The target is a PD-(D/E)XK nuclease family transposase from Sphingobacterium, possibly a single domain of it.

Target sequence: MKLHCVGSGGEVFLVELKLQNQDFFFDRAVSYTSRTISRLAKKGKEGNDYELPPIYFVAVLGFRLDISNREKHYYNGKIIDELDQEVLYPKLSYRLLLLPNFNKSKTELPTIMDQWMYLMKHLDEIEELPNYLDKRIFSRMFHPRVCF

Starting antibody Fv, with heavy chain (HC) and light chain (LC) each numbered sequentially: VH: EVKLHQSGAELVNPGASVKISCKAPGYNILYITIEWVKQRPGHGLEWIGEILPYRGRINYNEKFKDKATFTADTSSNTAYMQLSSLTSDDSAVYYCAKLNFNYWGQGTTVTVSS VL: DIELTQSPSSMYASLGERVTITCKASQDISYNINWFQQKPGKSPKTLIYHAKNLQDGVPSRFSGSGSGQDYSLIISSLEFEDMGIYYCLQDVSLPLTFGGGTKLELK

A model of the two together, with the target as the first chain:
């Protein structure tokens, strides 16, 4: 499943739910975001000469990535200056939510992200999905305005 | 079909060492995790450990940390497992597999002569 | 180390029969279980990963179920090519550990 959402401040969210193992997932993600960025730059006709909105790639995965360790279920990847570890460019981030590494019990869910990951991992055990757990939890976590 | 290719069968003397290779055509070995697994009749399957060459990240099963050594050679695009101080208990089929076990090698039979 | 107990250790079944193989973990593994098939003289082949996900190229008659400590591999209608040994594997914590295997034979 892939979603393209836009936040109230013009933020672009590229959301992917991928439960099936996919070779070269991160390479494909970089390719996908690069094509999206190229299209957005071409739409800079209204006086904002290639200025990009903030762009968030968000993936919820049912498999492990080579770059992950087994104890870490969330990654927020940004362009950083390696020398001082500060964010060099704030308008592009890759957020990875790894379900195989999310092993918290339902009493250990202090954040909205924890609650959402628990829900996604345990969908078969939930007899009734609460009405507010559809796209609204995603909206609270990532603040999108509209999805296409 | 087999996406990982291992070196051939080995017949070795007790106390010797053997080095098993694993090639992954279509991948750069530097950026993938290789899992190593042992199979003996009557002992099932045992995880030996894993290596990610890019980070030098190596995890050994404690049972095998003094038996197995993982290396990788990026110039030949090959991962290796060396088994040292061989005994009859090391006679087995050894497999390499990719992270998530979506691909397995064909196996390498090691026979330690008595 | 997390122990996986597979049941049964061997079984006979007829073509078209529904087959269930179980794997019980010594602690909660939170869907971190994989299922493999191994035919004589061949390497293992992944059927199911992360408890319920069907590996590409695996027939849809295979499925996985379970949660917590208790998991099952299900073959909805047994075919001749399904004979072999089936293993489960937990990958929630190191060391990774396998179940003892289930030999499936045609009746």
């Amino acid at each position: 499943m892939k979603l393209h959402c836009v936040g109230s401040g013009g933020e672009v969210f590229l959301v992917e739910l991928k439960l099936q193992n996919q070779d070269f997932f991160f390479d494909r993600a970089v390719s996908y975001t690069s094509r999206t960025i190229s299209r957005l730059a071409k739409k800079g006709k209204e006086g904002n000469d290639y200025e990009l909105p903030p762009i968030y790639f968000v993936a919820v995965l049912g498999f492990r990535l080579d770059i992950s360790n087994r104890e870490k279920h969330y990654y927020n990847g940004k362009i950083i200056d390696e020398l001082d570890q500060e964010v060099l460019y704030p308008k592009l981030s890759y957020r990875l939510l790894l379900l195989p590494n999310f092993n918290k019990s339902k009493t250990e869910l202090p954040t909205i992200m924890d609650q959402w990951m628990y829900l996604m991992k345990h969908l078969d055990e939930i007899e009734e999905l609460p009405n507010y757990l559809d796209k609204r939890i995603f909206s609270r976590m990532f603040h999108p305005r509209v999805c296409f | 079909e087999v996406k990982l290719h291992q070196s051939g069968a080995e017949l070795v003397n007790p106390g010797a060492s053997v080095k098993i290779s694993c090639k992954a055509p279509g991948y750069n070995i530097l950026y993938i995790t290789i899992e190593w697994v042992k199979q003996r009749p009557g002992h099932g399957l045992e995880w030996i450990g894993e290596i990610l060459p890019y980070r030098g990240r190596i995890n050994y099963n404690e049972k095998f940390k003094d038996k197995a050594t993982f290396t990788a050679d990026t110039s030949s695009n090959t991962a290796y497992m060396q088994l040292s101080s061989l005994t009859s208990d090391d006679s087995a089929v050894y497999y390499c597999a990719k992270l998530n076990f979506n691909y397995w090698g064909q196996g390498t039979t090691v026979t330690v002569s008595s | 180390d997390i122990e996986l107990t597979q049941s049964p250790s061997s079984m006979y079944a007829s073509l078209g029969e529904r087959v269930t193989i179980t794997c019980k973990a010594s602690q909660d593994i939170s869907y971190n279980i994989n299922w493999f098939q191994q035919k004589p003289g061949k390497s293992p082949k992944t059927l199911i990963y992360h408890a319920k996900n069907l590996q590409d190229g695996v027939p849809s008659r295979f499925s996985g179920s379970g949660s917590g400590q208790d998991y099952s591999l299900i073959i909805s209608s047994l075919e001749f090519e399904d004979m072999g040994i089936y293993y489960c594997l937990q990958d929630v914590s190191l060391p990774l550990t396998f179940g003892g295997g289930t030999k499936l034979e045609l009746k």

All structures and binding outcomes here are computational predictions, and none has been measured.

## Round 1: HC 57, 99 and 101

What do HC Arg57→Lys, Leu99→Ile and Phe101→Tyr do together? Arg57 hydrogen-bonds to the backbone of target Asp66 and Ser68, Leu99 rests against target Arg64 through Asp66, and Phe101 has no lasting contact.

Result: The variant is predicted to bind more weakly. Tyr101 reaches target Asn21 and Asp23, but Lys57 only grazes Ser68, Ile99 disengages, and HC Glu35 loses its salt bridge to target Arg70. A looser hold on this loop is the likely cost.

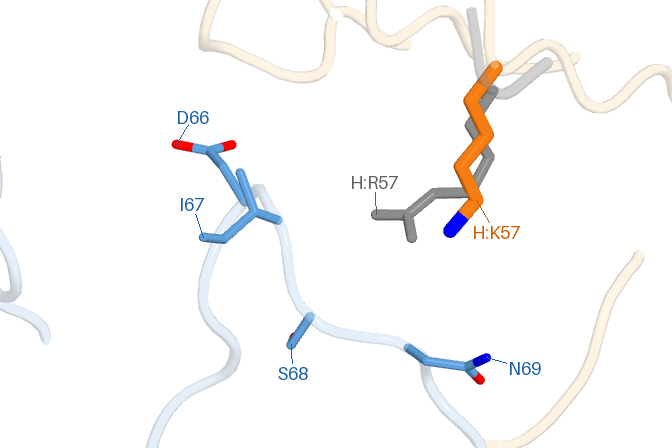
HC Arg57→Lys beside target Asp66 through Asn69, with the old side chain gray, the new one orange and the target blue. The close-ups each come from a single predicted structure, whose polar contacts are dashed; the description keeps to bonds found in a majority of the models.

## Round 2: HC 102

Does HC Asn102→Ser matter? This CDR-H3 asparagine brushes target Asn21 and Asp23.

Result: The prediction is essentially unchanged. Serine still brushes Asn21, so a small polar residue seems adequate. The starting design stays.

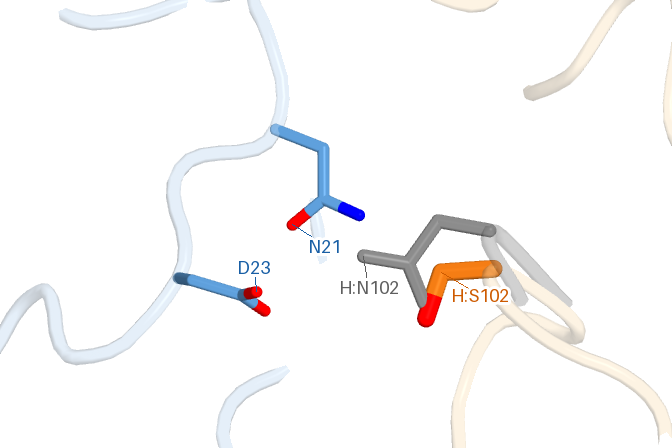
HC Asn102→Ser near target Asn21 and Asp23.

## Round 3: HC 102, LC 56 and 91

What about HC Asn102→Leu with LC Asp56→His and Asp91→Phe? The first two lie at the margin, near target Asn21 and Gln20 respectively. Asp91 forms a salt bridge with target Arg64, and its backbone hydrogen-bonds to Arg64 and Arg70.

Result: The calculation strongly disfavors the variant and cannot place it reliably. Swapping an arginine's acidic partner for a bulky, uncharged ring is the leading suspect, though it is not tested alone.

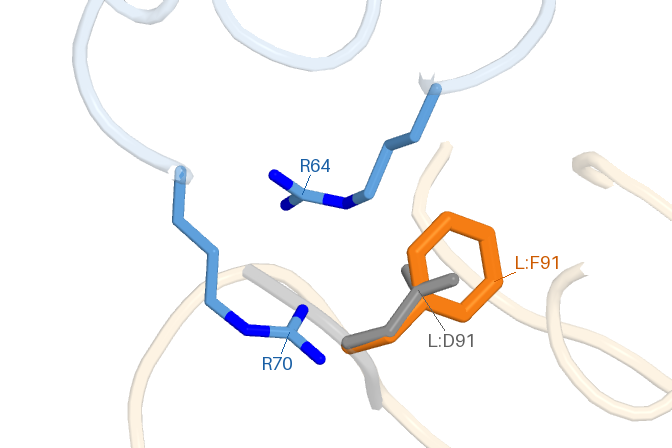
LC Asp91→Phe beside target Arg64 and Arg70.

## Round 4: HC 28, 55, 57 and 58

How do HC Asn28→Pro, Arg55→Asn, Arg57→Lys and Ile58→Thr fare? Arg57 bonds to the target backbone, Arg55 skims target Ile67, and the others make no regular contact.

Result: This design comes out behind. None of the new residues engages the target, and hydrogen bonds from HC Tyr27 to target Asp23 and HC Thr33 to target Asp66 disappear. Lysine may be unable to reproduce arginine's spread of hydrogen-bond donors.

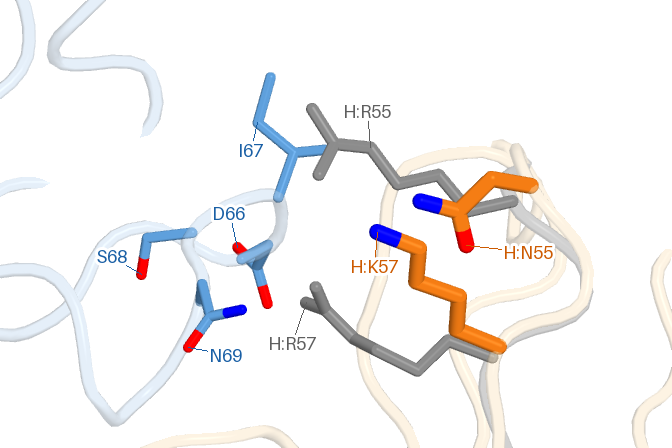
HC Arg57→Lys and Arg55→Asn near target Asp66 through Asn69.

## Round 5: HC 58

What does HC Ile58→Thr do alone? This CDR-H2 isoleucine does not engage the target.

Result: The two designs are level in the prediction, and the original stays. Threonine makes no contact either, suggesting that round 4's setback comes from the other replacements.

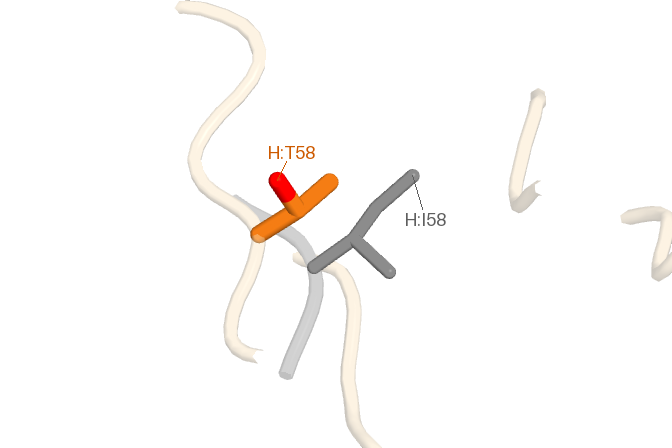
HC Ile58→Thr, with no target residue close enough to draw.

## Round 6: LC 49

What happens with LC Tyr49→Phe? This framework tyrosine lies against target Gln20 and Asn21, hydrogen-bonding to both.

Result: Predicted binding is about the same, and the replacement is not kept. Phenylalanine loses the hydrogen bonds but rests on target Leu19 and Gln20, so the hydroxyl appears dispensable.

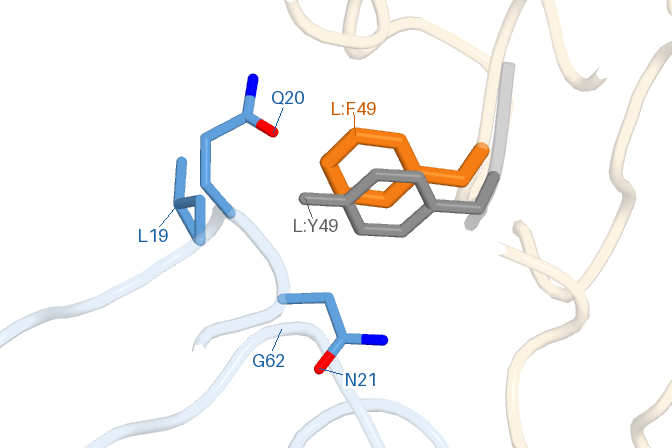
LC Tyr49→Phe beside target Leu19, Gln20, Asn21 and Gly62.

## Round 7: LC 31, 32 and 54

What follows from LC Tyr31→Arg, Asn32→Arg and Leu54→Met? Tyr31 leans on target Lys121 and His122 and hydrogen-bonds to Glu125. Asn32 bonds to target Arg64, Asn103 and the Pro100 backbone, while Leu54 grazes Gln20.

Result: The variant is far inferior by the score, with no dependable binding arrangement. Long, positive side chains near target Arg64 and Lys121 plausibly bring repulsion and crowding.

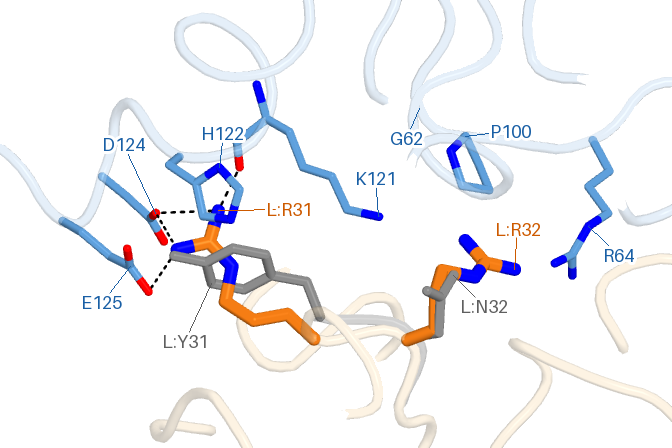
LC Tyr31→Arg and Asn32→Arg among target residues including Arg64, Pro100, Lys121 and Glu125.

## Round 8: HC 31, LC 30, 31 and 50

How does HC Tyr31→Leu do with LC Ser30→Gln, Tyr31→Leu and His50→Leu? HC Tyr31 skims target Asp66. In the LC, Ser30 hydrogen-bonds to target Asn103 and Lys121, Tyr31 meets Lys121, His122 and Glu125, and His50 covers Leu99 and Pro100.

Result: The combination is predicted to bind more tightly and becomes the best design so far. HC Leu31 stays peripheral. LC Gln30 adds a hydrogen bond to target His122, LC Leu31 still rests on Lys121 and His122, and LC Leu50 sits against Pro100. Glutamine's reach and leucine's nonpolar surface may suit these helices, but the credit cannot be divided.

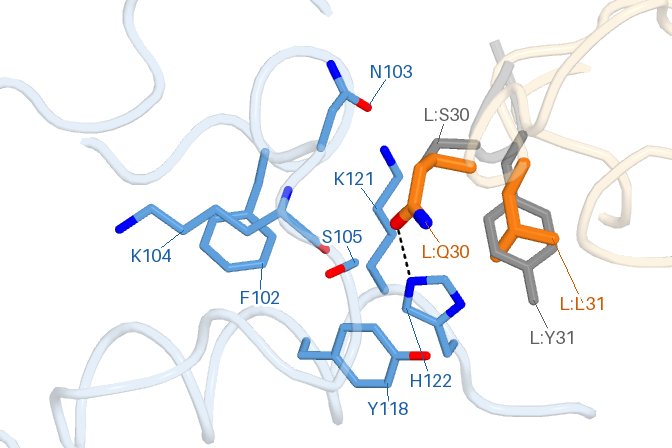
LC Ser30→Gln and Tyr31→Leu near target Asn103, Tyr118, Lys121 and His122.

## Round 9: LC 53, aspartate

What does LC Asn53→Asp change? This CDR-L2 asparagine makes glancing contact with target Leu19.

Result: The calculation has no real preference, so asparagine stays. Aspartate approaches target Lys18 without forming a salt bridge, which may be why its charge adds nothing.

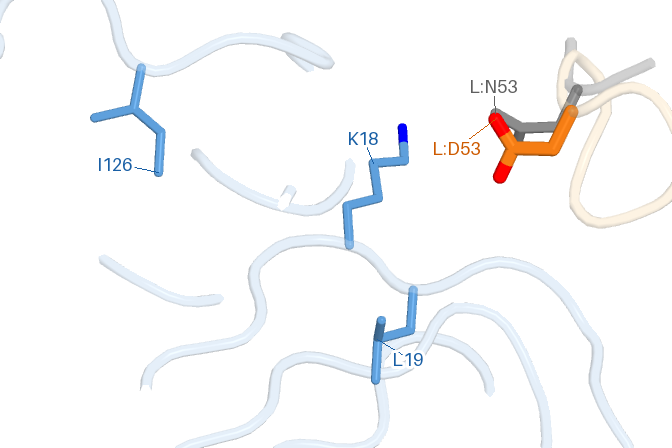
LC Asn53→Asp near target Lys18, Leu19 and Ile126.

## Round 10: LC 53, threonine

And LC Asn53→Thr, at the same spot beside target Leu19?

Result: This replacement is favored by the calculation and is carried forward. Threonine lightly touches target Leu19 and Gln20, while HC Tyr103 regains a hydrogen bond to target Asp23. That bond also returns with aspartate, so the contacts do not fully explain the gain. Threonine's methyl group may suit the neighboring leucine.

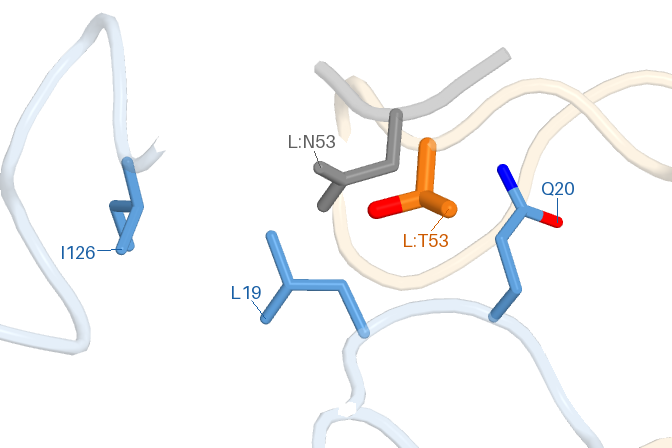
LC Asn53→Thr near target Leu19, Gln20 and Ile126.

## Round 11: HC 27, 33 and 57

What comes of HC Tyr27→Leu, Thr33→His and Arg57→Thr? Tyr27 lies against target Asp23 and Phe24, hydrogen-bonding to the former. Thr33 bonds to target Asp66, and Arg57 now bonds to the backbone of Ile67 and Ser68.

Result: The variant is expected to be a weaker binder. Leu27 keeps only Phe24, His33 retains a backbone bond to Asp66, and Thr57 makes no contact. The lost polar contacts probably outweigh new ones made nearby.

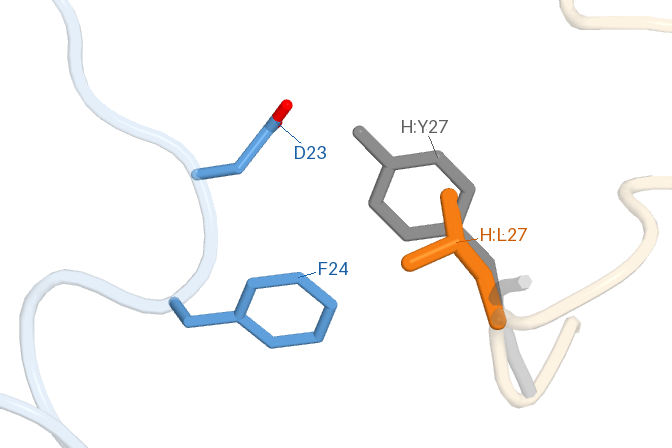
HC Tyr27→Leu beside target Asp23 and Phe24.

## Round 12: HC 29 and 52, LC 49

How do HC Ile29→Val, HC Leu52→Gln and LC Tyr49→Ala perform? Ile29 has no lasting contact, Leu52 rests on target Ile67, and Tyr49 now hydrogen-bonds to target Leu19, Gln20 and Asn21.

Result: The design comes out ahead in the prediction, and all three replacements are kept. Gln52 still meets Ile67, while Val29 and Ala49 do not engage the target. HC Lys3 and Lys98 gain salt bridges to target Asp23, and HC Arg55 bonds to the Ile67 backbone. Removing the ring may let the Fv settle differently, though no replacement is isolated.

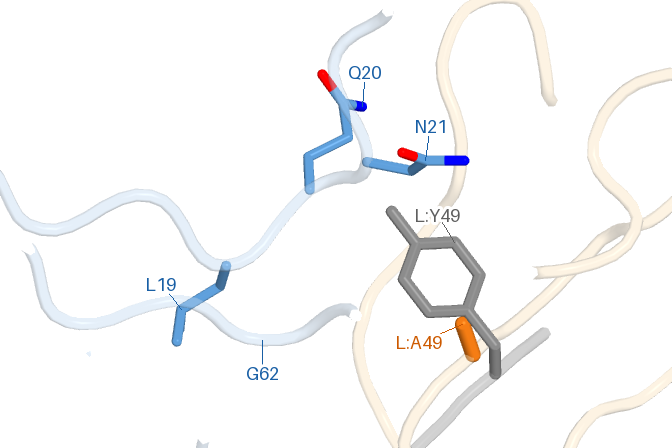
LC Tyr49→Ala near target Leu19, Gln20, Asn21 and Gly62.

## Round 13: LC 54

What about LC Leu54→Tyr? The leucine's backbone hydrogen-bonds to target Gln20.

Result: Predicted binding holds steady, and leucine stays. Tyrosine only brushes Gln20, and the HC lysines lose their bridges to target Asp23, so those bridges alone may not explain round 12.

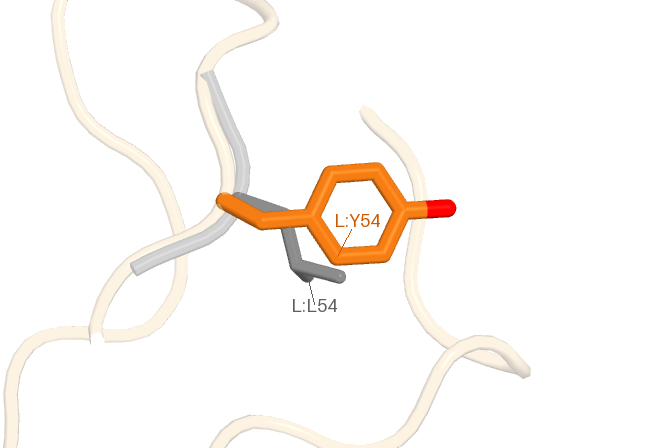
LC Leu54→Tyr, with no target residue close enough to draw.

## Round 14: HC 27 and 50, LC 50 and 52

What happens with HC Tyr27→Ile and Glu50→Arg plus LC Leu50→Val and Lys52→Ser? Tyr27 holds target Asp23 and Phe24, and Leu50 covers target Gly62 and Pro100. Glu50 and Lys52 form salt bridges with target Arg70 and Asp124, respectively.

Result: The variant falls far behind, and the model finds no trustworthy placement. Both salt-bridge partners are gone, and HC Arg50 would face Arg70 with a like charge, a probable contributor.

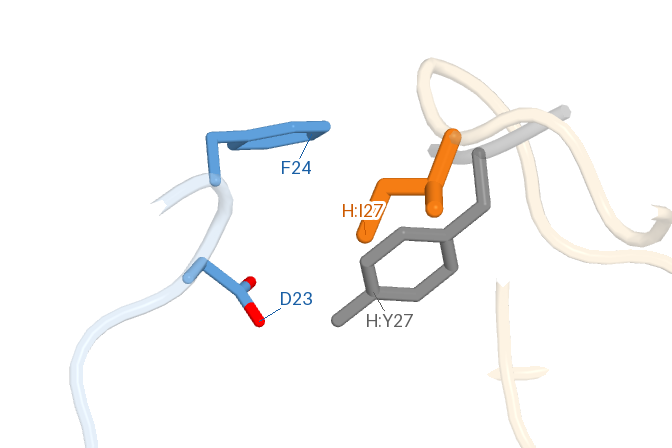
HC Tyr27→Ile beside target Asp23 and Phe24, with the variant laid onto the earlier design's pose.

## Round 15: HC 99

What does HC Leu99→Ile do alone? This CDR-H3 leucine nestles against target Arg64 and Asp66.

Result: The prediction is a tie, so leucine remains. Isoleucine keeps the same contacts, unlike in round 1, suggesting that its fit depends on its neighbors.

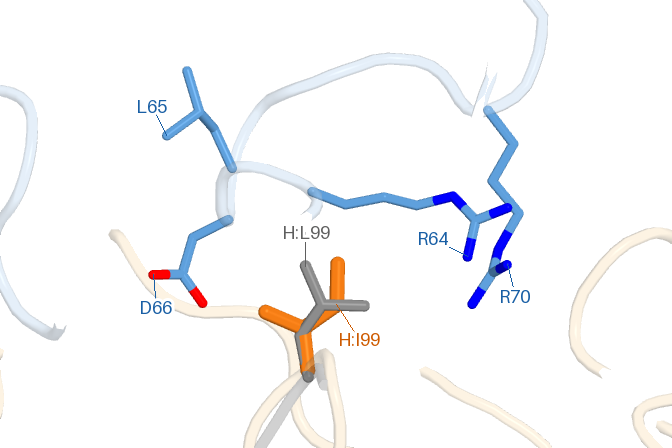
HC Leu99→Ile beside target Arg64, Leu65, Asp66 and Arg70.

## Round 16: HC 33 and 100, LC 91

How do HC Thr33→Lys, HC Asn100→Asp and LC Asp91→Tyr fare? Thr33 hydrogen-bonds to target Asp66. Asn100 touches target Asn21 and bonds to the Arg64 backbone, while Asp91 pairs with Arg64's charge.

Result: The design is inferior by the score. Asp100 keeps its backbone bond, but Tyr91 cannot form the salt bridge and Lys33 brings positive charge close to Arg64. HC Glu35 and Glu50 also release target Arg70. Poorer charge matching is the likely cause.

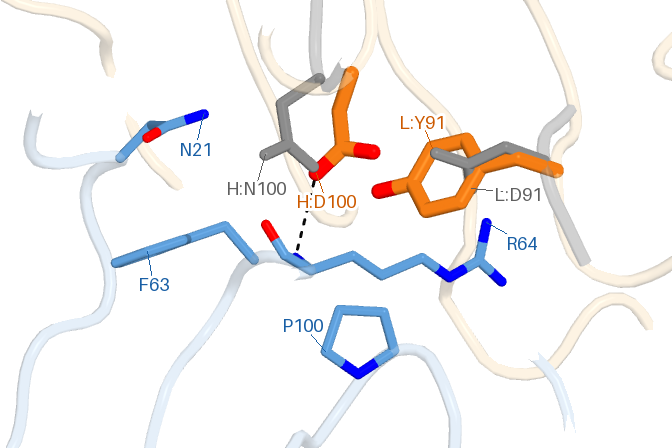
HC Asn100→Asp and LC Asp91→Tyr near target Asn21, Phe63, Arg64 and Pro100.

## What the predictions favor

The overall best is the round 12 design, predicted to bind far more tightly than the start, with a confidently modelled interface. It carries HC Ile29→Val, Tyr31→Leu and Leu52→Gln, and LC Ser30→Gln, Tyr31→Leu, Tyr49→Ala, His50→Leu and Asn53→Thr.

Final sequence: VH: EVKLHQSGAELVNPGASVKISCKAPGYNVLLITIEWVKQRPGHGLEWIGEIQPYRGRINYNEKFKDKATFTADTSSNTAYMQLSSLTSDDSAVYYCAKLNFNYWGQGTTVTVSS VL: DIELTQSPSSMYASLGERVTITCKASQDIQLNINWFQQKPGKSPKTLIALAKTLQDGVPSRFSGSGSGQDYSLIISSLEFEDMGIYYCLQDVSLPLTFGGGTKLELK

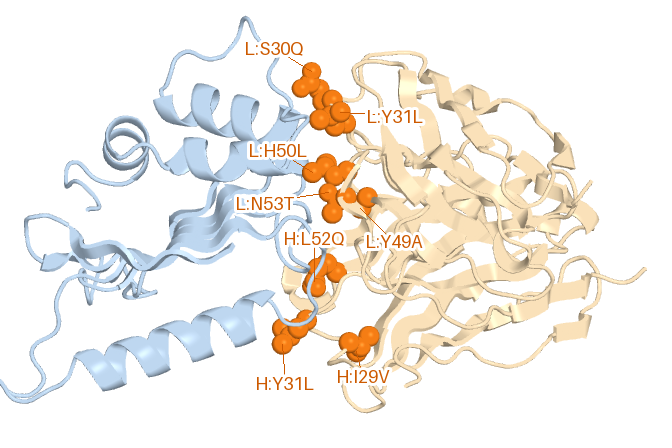
The final complex, with the target pale blue, the binder pale orange and side chains that differ from the start as orange spheres.

On the target loop from Arg64 to Arg70, the predictions favor acidic partners: LC Asp91 for Arg64, and HC Glu35 and Glu50 for Arg70. HC Thr33 and Arg57 supply hydrogen bonds to that loop's backbone, and HC 99 takes leucine or isoleucine. Target Asp23 and Phe24 suit HC Tyr27, which offers both a ring and a hydroxyl.

Against the target helices, the favored design has leucines at LC 31 and 50 and a hydrogen-bonding glutamine at LC 30, with LC Lys52 meeting nearby Asp124. Beside target Leu19 and Gln20, threonine is preferred at LC 53, and LC 49 needs no ring.

The predictions argue against adding positive charge near target Arg64, Arg70 or Lys121, putting an aromatic residue at LC 91, or replacing HC Tyr27 or Arg57. Each of these warnings is inferred from replacements made in groups.